# A helical minibinder against an Actinomycetes NUDIX domain-containing protein

A histidine flanked by valines on a surface helix marked the binding site on the target, a NUDIX domain-containing protein from Actinomycetes. All structures and binding outcomes described here were computed, and none came from an assay.

Target sequence: MTPDTPREYTHPDVFTIGIAEGWADPIMDPVLLDWEARQAGALIPFELVNGRPVRPGPSTGIRYGRNQLGHWGEQPCADTLITATVSGLRYIVMIERGDGHGWALPGGCVEIGEDLADAASRELAEETGLIVPADRLYRTGPARLVPDPRGSDEAWMVTAVYRGDFGTYDSTADLPTVVGADDARRADWIPAGTYAHLNVHITVGYGGQVFAAHRDLLTDALA

Starting 65-residue binder: QSFFTLEQLEKVEVKAQAEIRKTQAALDNTEGGEEGDKLAKELQIAKEILAFVRAEIKELRAAAQ

Here is the predicted structure of the unmutated complex.
């Protein structure tokens, strides 16, 4: 029970920079949106209450407004789990987020007119320099809610995880080069035989932390 | 081929043990629900980190003899 949690919040950037840069819905009253179309396209079904969207799953504690997100309702995203095996040990590609929230799978939000696999391929290339065509990425599992603290009950992200495997190598020196770019400060192939293995590498080897919103999907994917 | 020194692993061992105690205490004081599920996952992760680190310490000590 959280009786003191604010019921409505939208960060001022959503109304200013978000509009100017095109990532925020300019409509201030979500009742005016075409919810029939948005519900038909949803990766995870959601309901309306009094003409307003409601996040499926647990409440964020912010019932109204968009918090820090620009899109009313569901924002589809794609993340990539890119693997290789070096001397019998699994490695995955991770990026260090430029916003200071830690190390995450490469990925991001789907753009207008873009399907999930195309978004996965595009974000991977933008953040790491790896070129993997969308038809070589395979969706793994159902779409899932992202427990990102930037969302609200009226604005939330959903991700689909796409896998790509580069096969087996004798040495880390033979792995395809990755370089952090765009929203990624760094990118690297990191040992990930298990989630615990990955976590220790990130905390000890990079002095960082795993991005909290990706913890559950990483523990599931690396199990 | 160890990625970490014994000193690094021993520091992580101490931190993981402390995290287990803290998270277990917090879990014991919750009534379940979403917070309880979150704490249970955090506890499981801390236990897995501890187990990984202890296995690595054991291998390093065996290799040093």
């Amino acid at each position: 029970m959280t009786p003191d949690t604010p019921r409505e919040y939208t960060h001022p950037d959503v109304f200013t920079i978000g509009i100017a840069e095109g990532w925020a819905d300019p409509i201030m009253d979500p009742v005016l949106l075409d919810w029939e179309a948005r519900q038909a396209g949803a990766l995870i079904p959601f309901e309306l209450v009094n003409g307003r969207p409601v996040r499926p799953g647990p409440s964020t504690g912010i019932r109204y407004g968009r918090n820090q997100l620009g899109h009313w309702g569901e924002q589809p995203c794609a993340d990539t789990l890119i693997t290789a095996t070096v001397s019998g040990l699994r490695y995955i590609v991770m990026i260090e987020r430029g916003d200071g929230h830690g190390w995450a799978l490469p990925g991001g939000c789907v753009e207008i007119g873009e399907d999930l696999a195309d978004a996965a391929s595009r974000e991977l290339a933008e953040e790491t320099g790896l070129i993997v065509p969308a038809d070589r990425l395979y969706r793994t599992g159902p779409a899932r809610l992202v427990p990102d603290p930037r969302g609200s009950d009226e604005a939330w992200m959903v991700t689909a995880v796409y896998r790509g495997d580069f096969g087996t190598y004798d040495s880390t020196a033979d792995l395809p080069t990755v370089v952090g770019a765009d929203d990624a400060r760094r990118a690297d192939w990191i040992p990930a035989g298990t989630y615990a293995h990955l976590n220790v590498h990130i905390t000890v080897g990079y002095g960082g932390q795993v991005f909290a919103a990706h913890r559950d999907l990483l523990t599931d994917a690396l199990a | 081929q160890s990625f970490f020194t014994l000193e690094q692993l021993e520091k992580v061992e101490v931190k993981a043990q402390a995290e287990i105690r803290k998270t277990q205490a917090a879990l014991d004081n919750t009534e379940g629900g979403e917070e309880g599920d979150k704490l249970a996952k955090e506890l499981q992760i801390a236990k897995e980190i501890l187990a990984f680190v202890r296995a690595e310490i054991k291998e390093l000590r065996a290799a040093a003899q």

In the binder's N-terminal loop, Phe3 lay against target Leu89, Pro191 and that histidine, His201, while Phe4 covered target Val200, His201 and Val204. Gln8, on binder helix 1, also met target Val204.

Along binder helix 2, Glu34 touched target Pro58, and Lys41 and Glu42 formed salt bridges with target Asp216 and Arg215, respectively. Binder Ile45 rested on target Tyr195, Arg215 and Thr219, Ile49 on target Ala196 and Asn199, and Phe52 on target His197 and Val200.

Each trial applied script-chosen substitutions to the best binder so far, called the baseline.

## The N-terminal loop and the helix 2 face

Trial 1 introduced p.Phe4Tyr and p.Val12Leu, and predicted binding was essentially unchanged. Binder Tyr4 kept the ring's packing and added a hydrogen bond to target His201. On helix 1, Leu12 reached target Val200, whereas valine had only grazed target Val204. These additions brought no evident benefit, and the baseline stood.

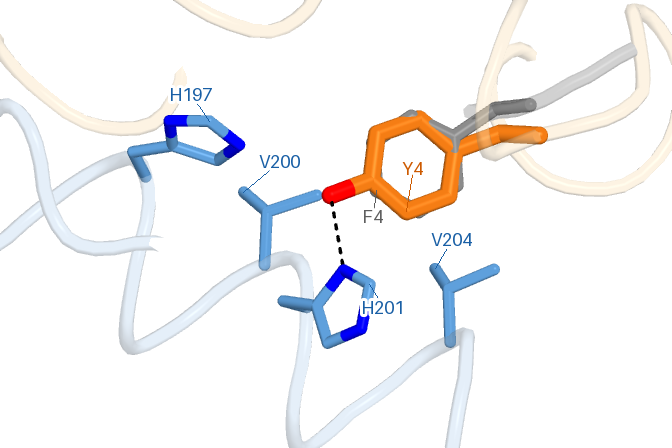
The p.Phe4Tyr substitution, with the old side chain gray, the new one orange, and target His197, Val200, His201 and Val204 blue. In every panel, a dashed line is a polar contact in that particular model; the description keeps to bonds found in a majority of the models.

Trial 2 combined p.Phe3Asn with p.Phe4Met and was strongly disfavored by the calculation. No reliable binding pose emerged. Removing both rings around target His201 probably cost broad nonpolar packing, although the two effects could not be separated.

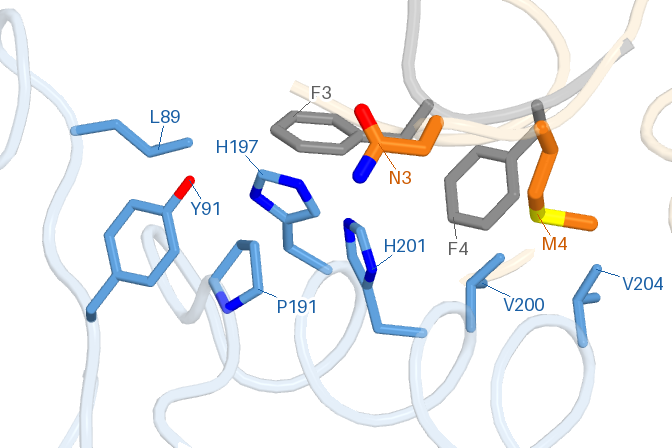
Binder p.Phe3Asn and p.Phe4Met, overlaid on the baseline pose near target Leu89, Pro191, His201 and Val204.

In trial 3, p.Phe3Ile and p.Ile45Asn greatly reduced predicted binding. Binder Ile3 retained only target His201, and Asn45 exchanged isoleucine's packing for a hydrogen bond to target Asn199. The binder shifted, gaining contacts around target Thr203 to Gly205 while losing others, including those to target Ala196 and His197. Lost hydrophobic bulk at either position may have unseated it.

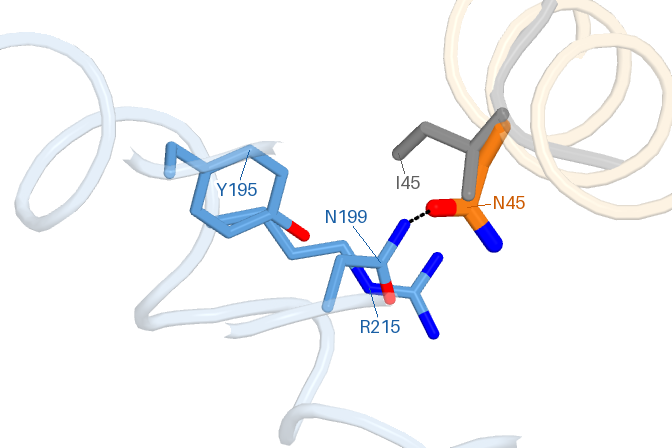
Binder p.Ile45Asn beside target Tyr195, Asn199 and Arg215, with the old binder overlaid on the new pose.

Trial 4, with p.Phe4Asn and p.Gln8Ser, was expected to reduce affinity sharply. The binder could not be placed with confidence. Both original residues had met target Val204, and shorter polar side chains were presumably poor partners for its nonpolar surface.

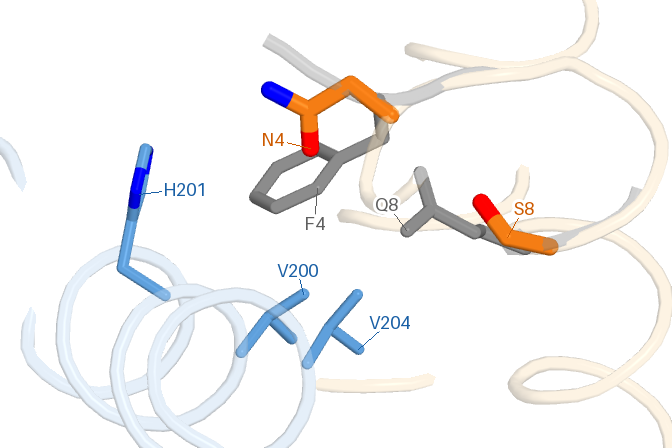
Binder p.Phe4Asn and p.Gln8Ser, overlaid on the baseline pose near target Val200, His201 and Val204.

Trial 5 brought together p.Phe4Tyr, p.Gln8Glu, p.Glu34Tyr and p.Lys41Arg, and predicted binding improved. Binder Tyr4 again formed a hydrogen bond to target His201, while Glu8 and Tyr34 kept their predecessors' partners. Lysine had paired with target Asp216 alone, but Arg41 bridged to both Asp216 and Asp220 and hydrogen-bonded to the Asp216 backbone. Binder Phe3 also gained target His197, and Phe52 gained target Ala196.

Arginine's broad guanidinium group plausibly suited acids one helical turn apart, though no substitution was isolated. All four entered the baseline.

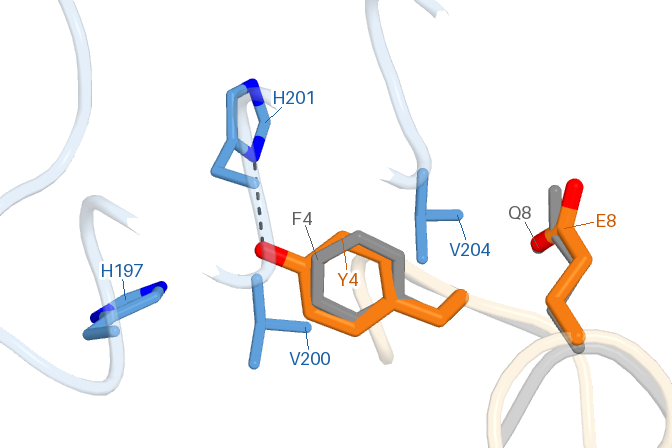
Binder p.Phe4Tyr and p.Gln8Glu with target His197, Val200, His201 and Val204.

Trial 6 comprised p.Tyr4Met, p.Val12Leu, p.Tyr34Glu and p.Ile49Met, which the calculation heavily disfavored. It yielded no dependable pose. Flexible methionines may have been poor replacements for the ring at target His201 or the branched side chain at target Ala196 and Asn199.

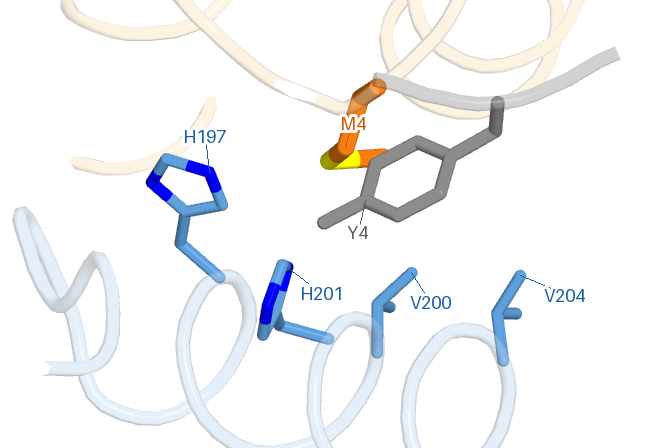
Binder p.Tyr4Met with target His197, Val200, His201 and Val204.

With p.Phe3Leu and p.Phe52Ser in trial 7, predicted binding was greatly reduced. The binder's position became uncertain. Its two phenylalanines had shared target His197 and together covered a surface from Leu89 to Val200, which leucine and the small, polar serine probably could not fill.

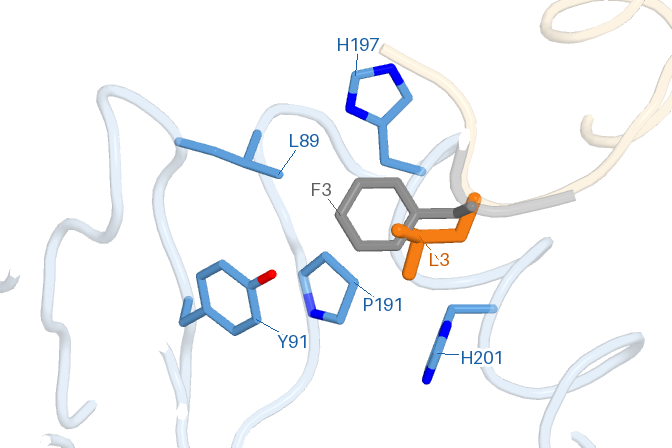
Binder p.Phe3Leu among target Leu89, Tyr91, Pro191, His197 and His201.

## Helix 2 along target Asp216 and Ala196

Trial 8 paired p.Tyr34Lys with p.Arg41Lys and was expected to reduce affinity. Binder Lys34 lost hold of target Pro58. Lys41 kept the salt bridge to target Asp216 and hydrogen-bonded to Thr219, but lacked the links to Asp220 and the Asp216 backbone. Binder Phe52 also left target Ala196. This was consistent with a preference for arginine, although position 34 could have contributed.

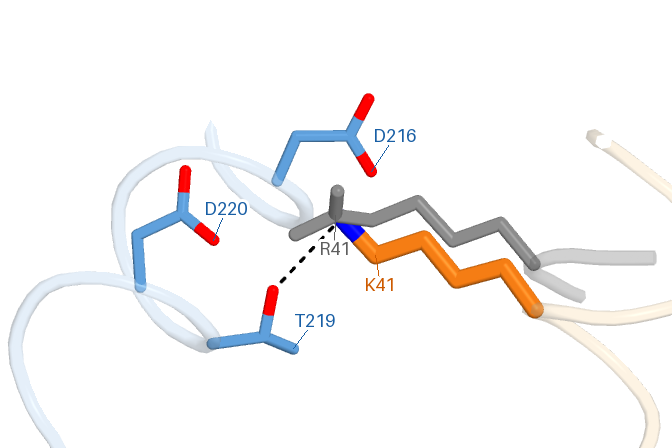
Binder p.Arg41Lys with target Asp216, Thr219 and Asp220.

In trial 9, p.Glu8Asp and p.Ile49Arg were strongly disfavored by the calculation. No trustworthy pose was found. A long, charged arginine may have fitted badly where isoleucine had met target Ala196 and Asn199, and the shorter aspartate may have fallen short of target Val204.

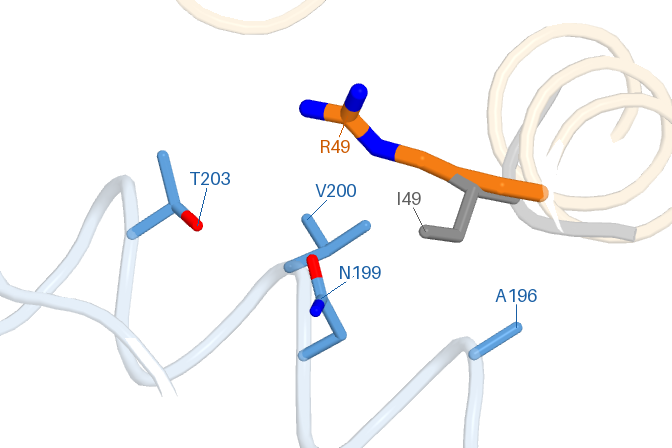
Binder p.Ile49Arg, overlaid on the baseline pose near target Ala196, Asn199, Val200 and Thr203.

Trial 10 introduced p.Val12Ile, p.Tyr34Glu, p.Glu48Arg and p.Phe52Leu, and predicted binding fell steeply. The complex was not reliably modelled. Binder Val12 and Glu48 had been peripheral, so losing the ring over target Ala196, His197 and Val200 was a plausible cause, though the charge changes could also have mattered.

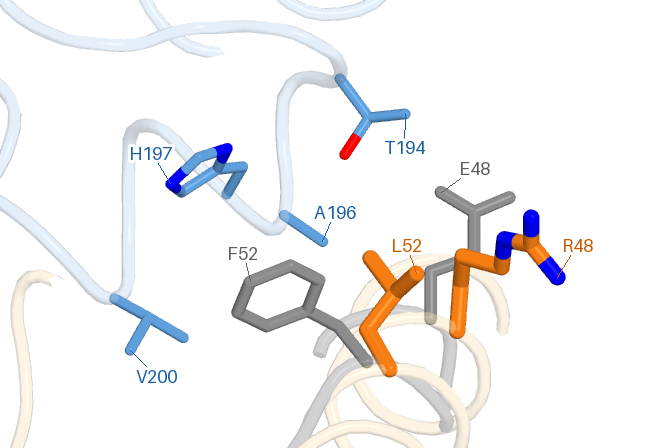
Binder p.Phe52Leu and p.Glu48Arg, overlaid on the baseline pose near target Thr194, Ala196, His197 and Val200.

Trial 11, with p.Glu48Asp and p.Ile57Met, was expected to enhance affinity. Before and after, binder residue 48 only brushed target Ala196, and residue 57 had no stable target partner. Binder Glu42 lost its salt bridge to target Arg215, and Arg41 came near the similarly charged target Arg144. These contacts did not explain the gain. Both substitutions were carried forward.

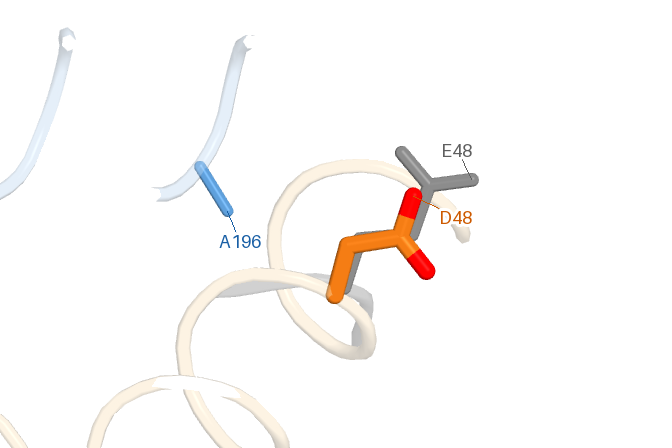
Binder p.Glu48Asp beside target Ala196.

## The rim around target His201 and Val204

Trial 12 combined p.Tyr4His, p.Glu8Phe, p.Val12Phe and p.Phe52Ser, and predicted binding was greatly reduced. No convincing pose remained. In the baseline, binder Tyr4 hydrogen-bonded to target His197 and His201 and shared target Val200 with Phe52. The new rings on helix 1 may have crowded the interface or simply failed to offset the changes at positions 4 and 52.

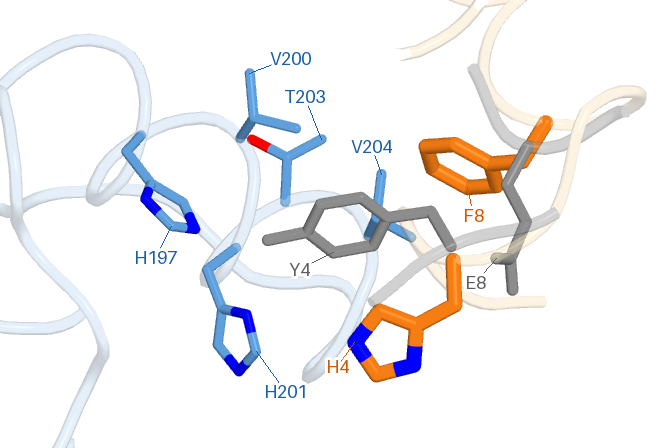
Binder p.Tyr4His and p.Glu8Phe, overlaid on the baseline pose near target His197, Val200, His201 and Val204.

In trial 13, p.Val12Leu and p.Glu19Asp left predicted binding about the same. Binder Leu12 extended valine's marginal contact into packing against target Val200, Thr203 and Val204, while residue 19 stayed unengaged. Binder Glu42 regained target Arg215. As in trial 1, extra packing gave no clear advantage, and the baseline was retained.

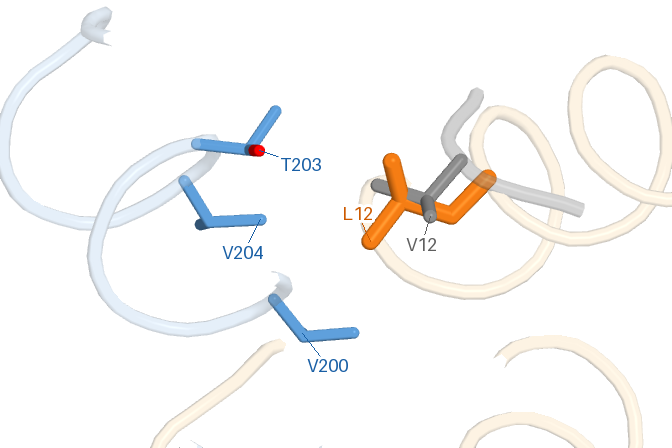
Binder p.Val12Leu with target Val200, Thr203 and Val204.

Trial 14 comprised p.Ser2Tyr, p.Glu19Asp, p.Tyr34His and p.Leu60Val, and was neither favored nor disfavored by the calculation. Binder Tyr2 newly reached target His201, His34 kept target Pro58, and residues 19 and 60 remained outside the interface. Binder Glu42 recovered target Arg215, but Phe3 lost target Leu89, Pro191 and His197. Gains and losses may have cancelled, and nothing was carried forward.

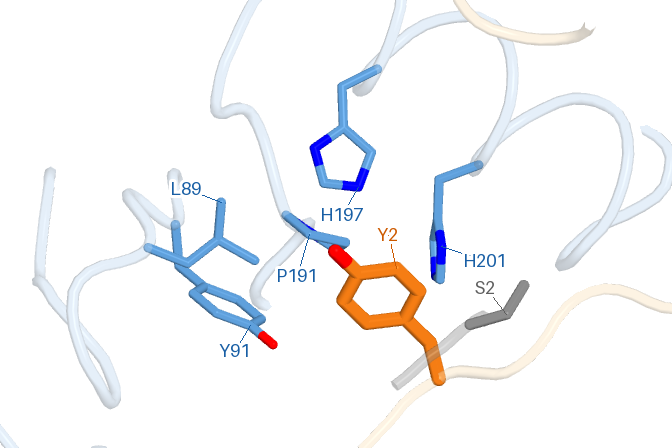
Binder p.Ser2Tyr near target Leu89, Pro191, His197 and His201, with the old binder overlaid on the new pose.

With p.Ser2Leu and p.Val12Leu in trial 15, predicted binding was reduced. Binder Leu2, like serine, found no lasting partner, while Leu12 met target Val200 and Val204 and Glu42 rejoined target Arg215. However, binder Phe3 lost target Leu89 and His197, and Tyr4 lost its hydrogen bond to that same histidine. Because trials 1 and 13 had tolerated Leu12, disturbance of the loop by Leu2 seemed the likelier cause.

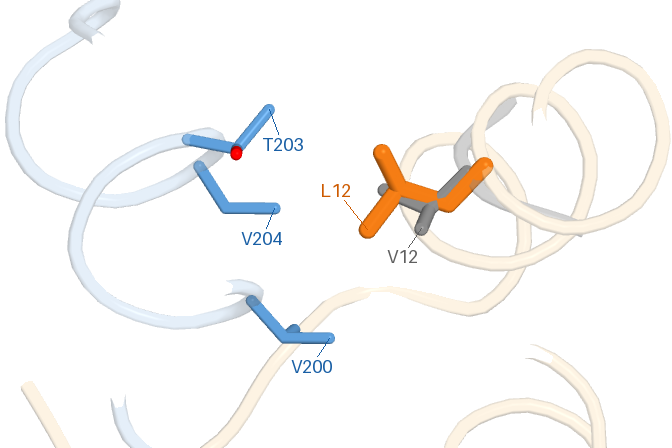
Binder p.Val12Leu beside target Val200, Thr203 and Val204.

Trial 16 applied p.Glu8Gln and p.Tyr34Glu, with no appreciable change in expected affinity. Binder Gln8 still lay on target Val204, and Glu34 only skimmed target Pro58. Binder Arg41 kept its salt bridges, but no longer sat close to target Arg144 or hydrogen-bonded to target Thr219 and the Asp216 backbone. Binder Glu42 paired with target Arg215 again. The baseline stood, and these neutral reversions suggested that Arg41, perhaps with Tyr4, had mattered more in trial 5.

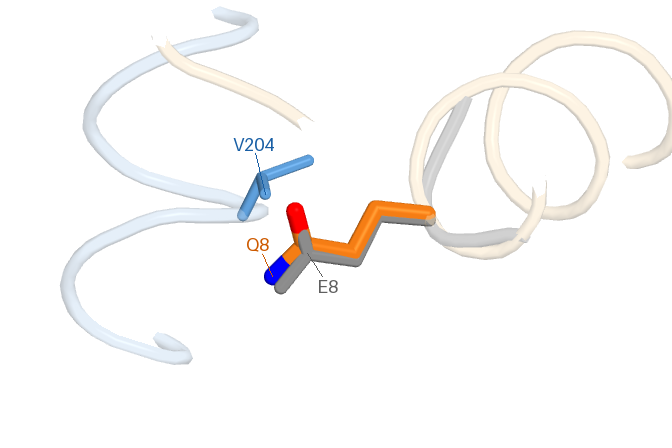
Binder p.Glu8Gln beside target Val204.

## The resulting interface

The best design overall came from trial 11 and had better predicted binding than the start, with a confidently modelled interface. It carried p.Phe4Tyr, p.Gln8Glu, p.Glu34Tyr, p.Lys41Arg, p.Glu48Asp and p.Ile57Met.

Final binder: QSFYTLEELEKVEVKAQAEIRKTQAALDNTEGGYEGDKLARELQIAKDILAFVRAEMKELRAAAQ

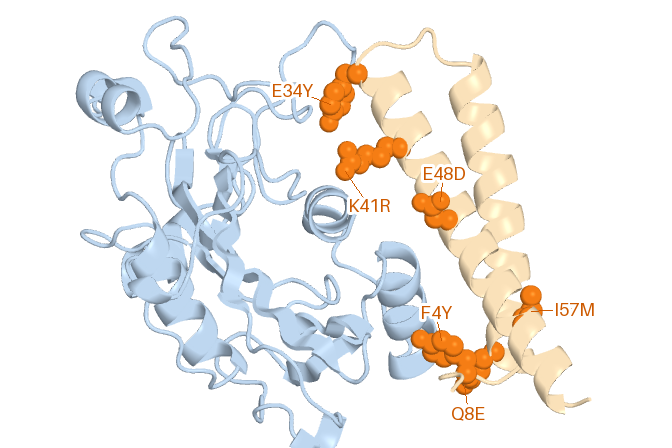
The whole final complex, with the target pale blue, the binder pale orange and side chains that differ from the start as orange spheres.

The predictions favored aromatic binder residues around target His197, Val200 and His201: phenylalanine at positions 3 and 52, and tyrosine or phenylalanine at 4. They also favored branched, hydrophobic isoleucines at binder positions 45 and 49, and arginine at 41 facing target Asp216 and Asp220. Binder Asp48 and Met57 were favored as a pair, for no evident structural reason. Every trial combined substitutions, so each positional preference remained an inference.

Binder positions 8, 12 and 34 tolerated some variation, and added packing at 12 earned no predicted gain. The calculation disfavored designs that removed the central rings, put polar or charged residues at 45 or 49, or loosened the hold of both Phe3 and Tyr4 on the target.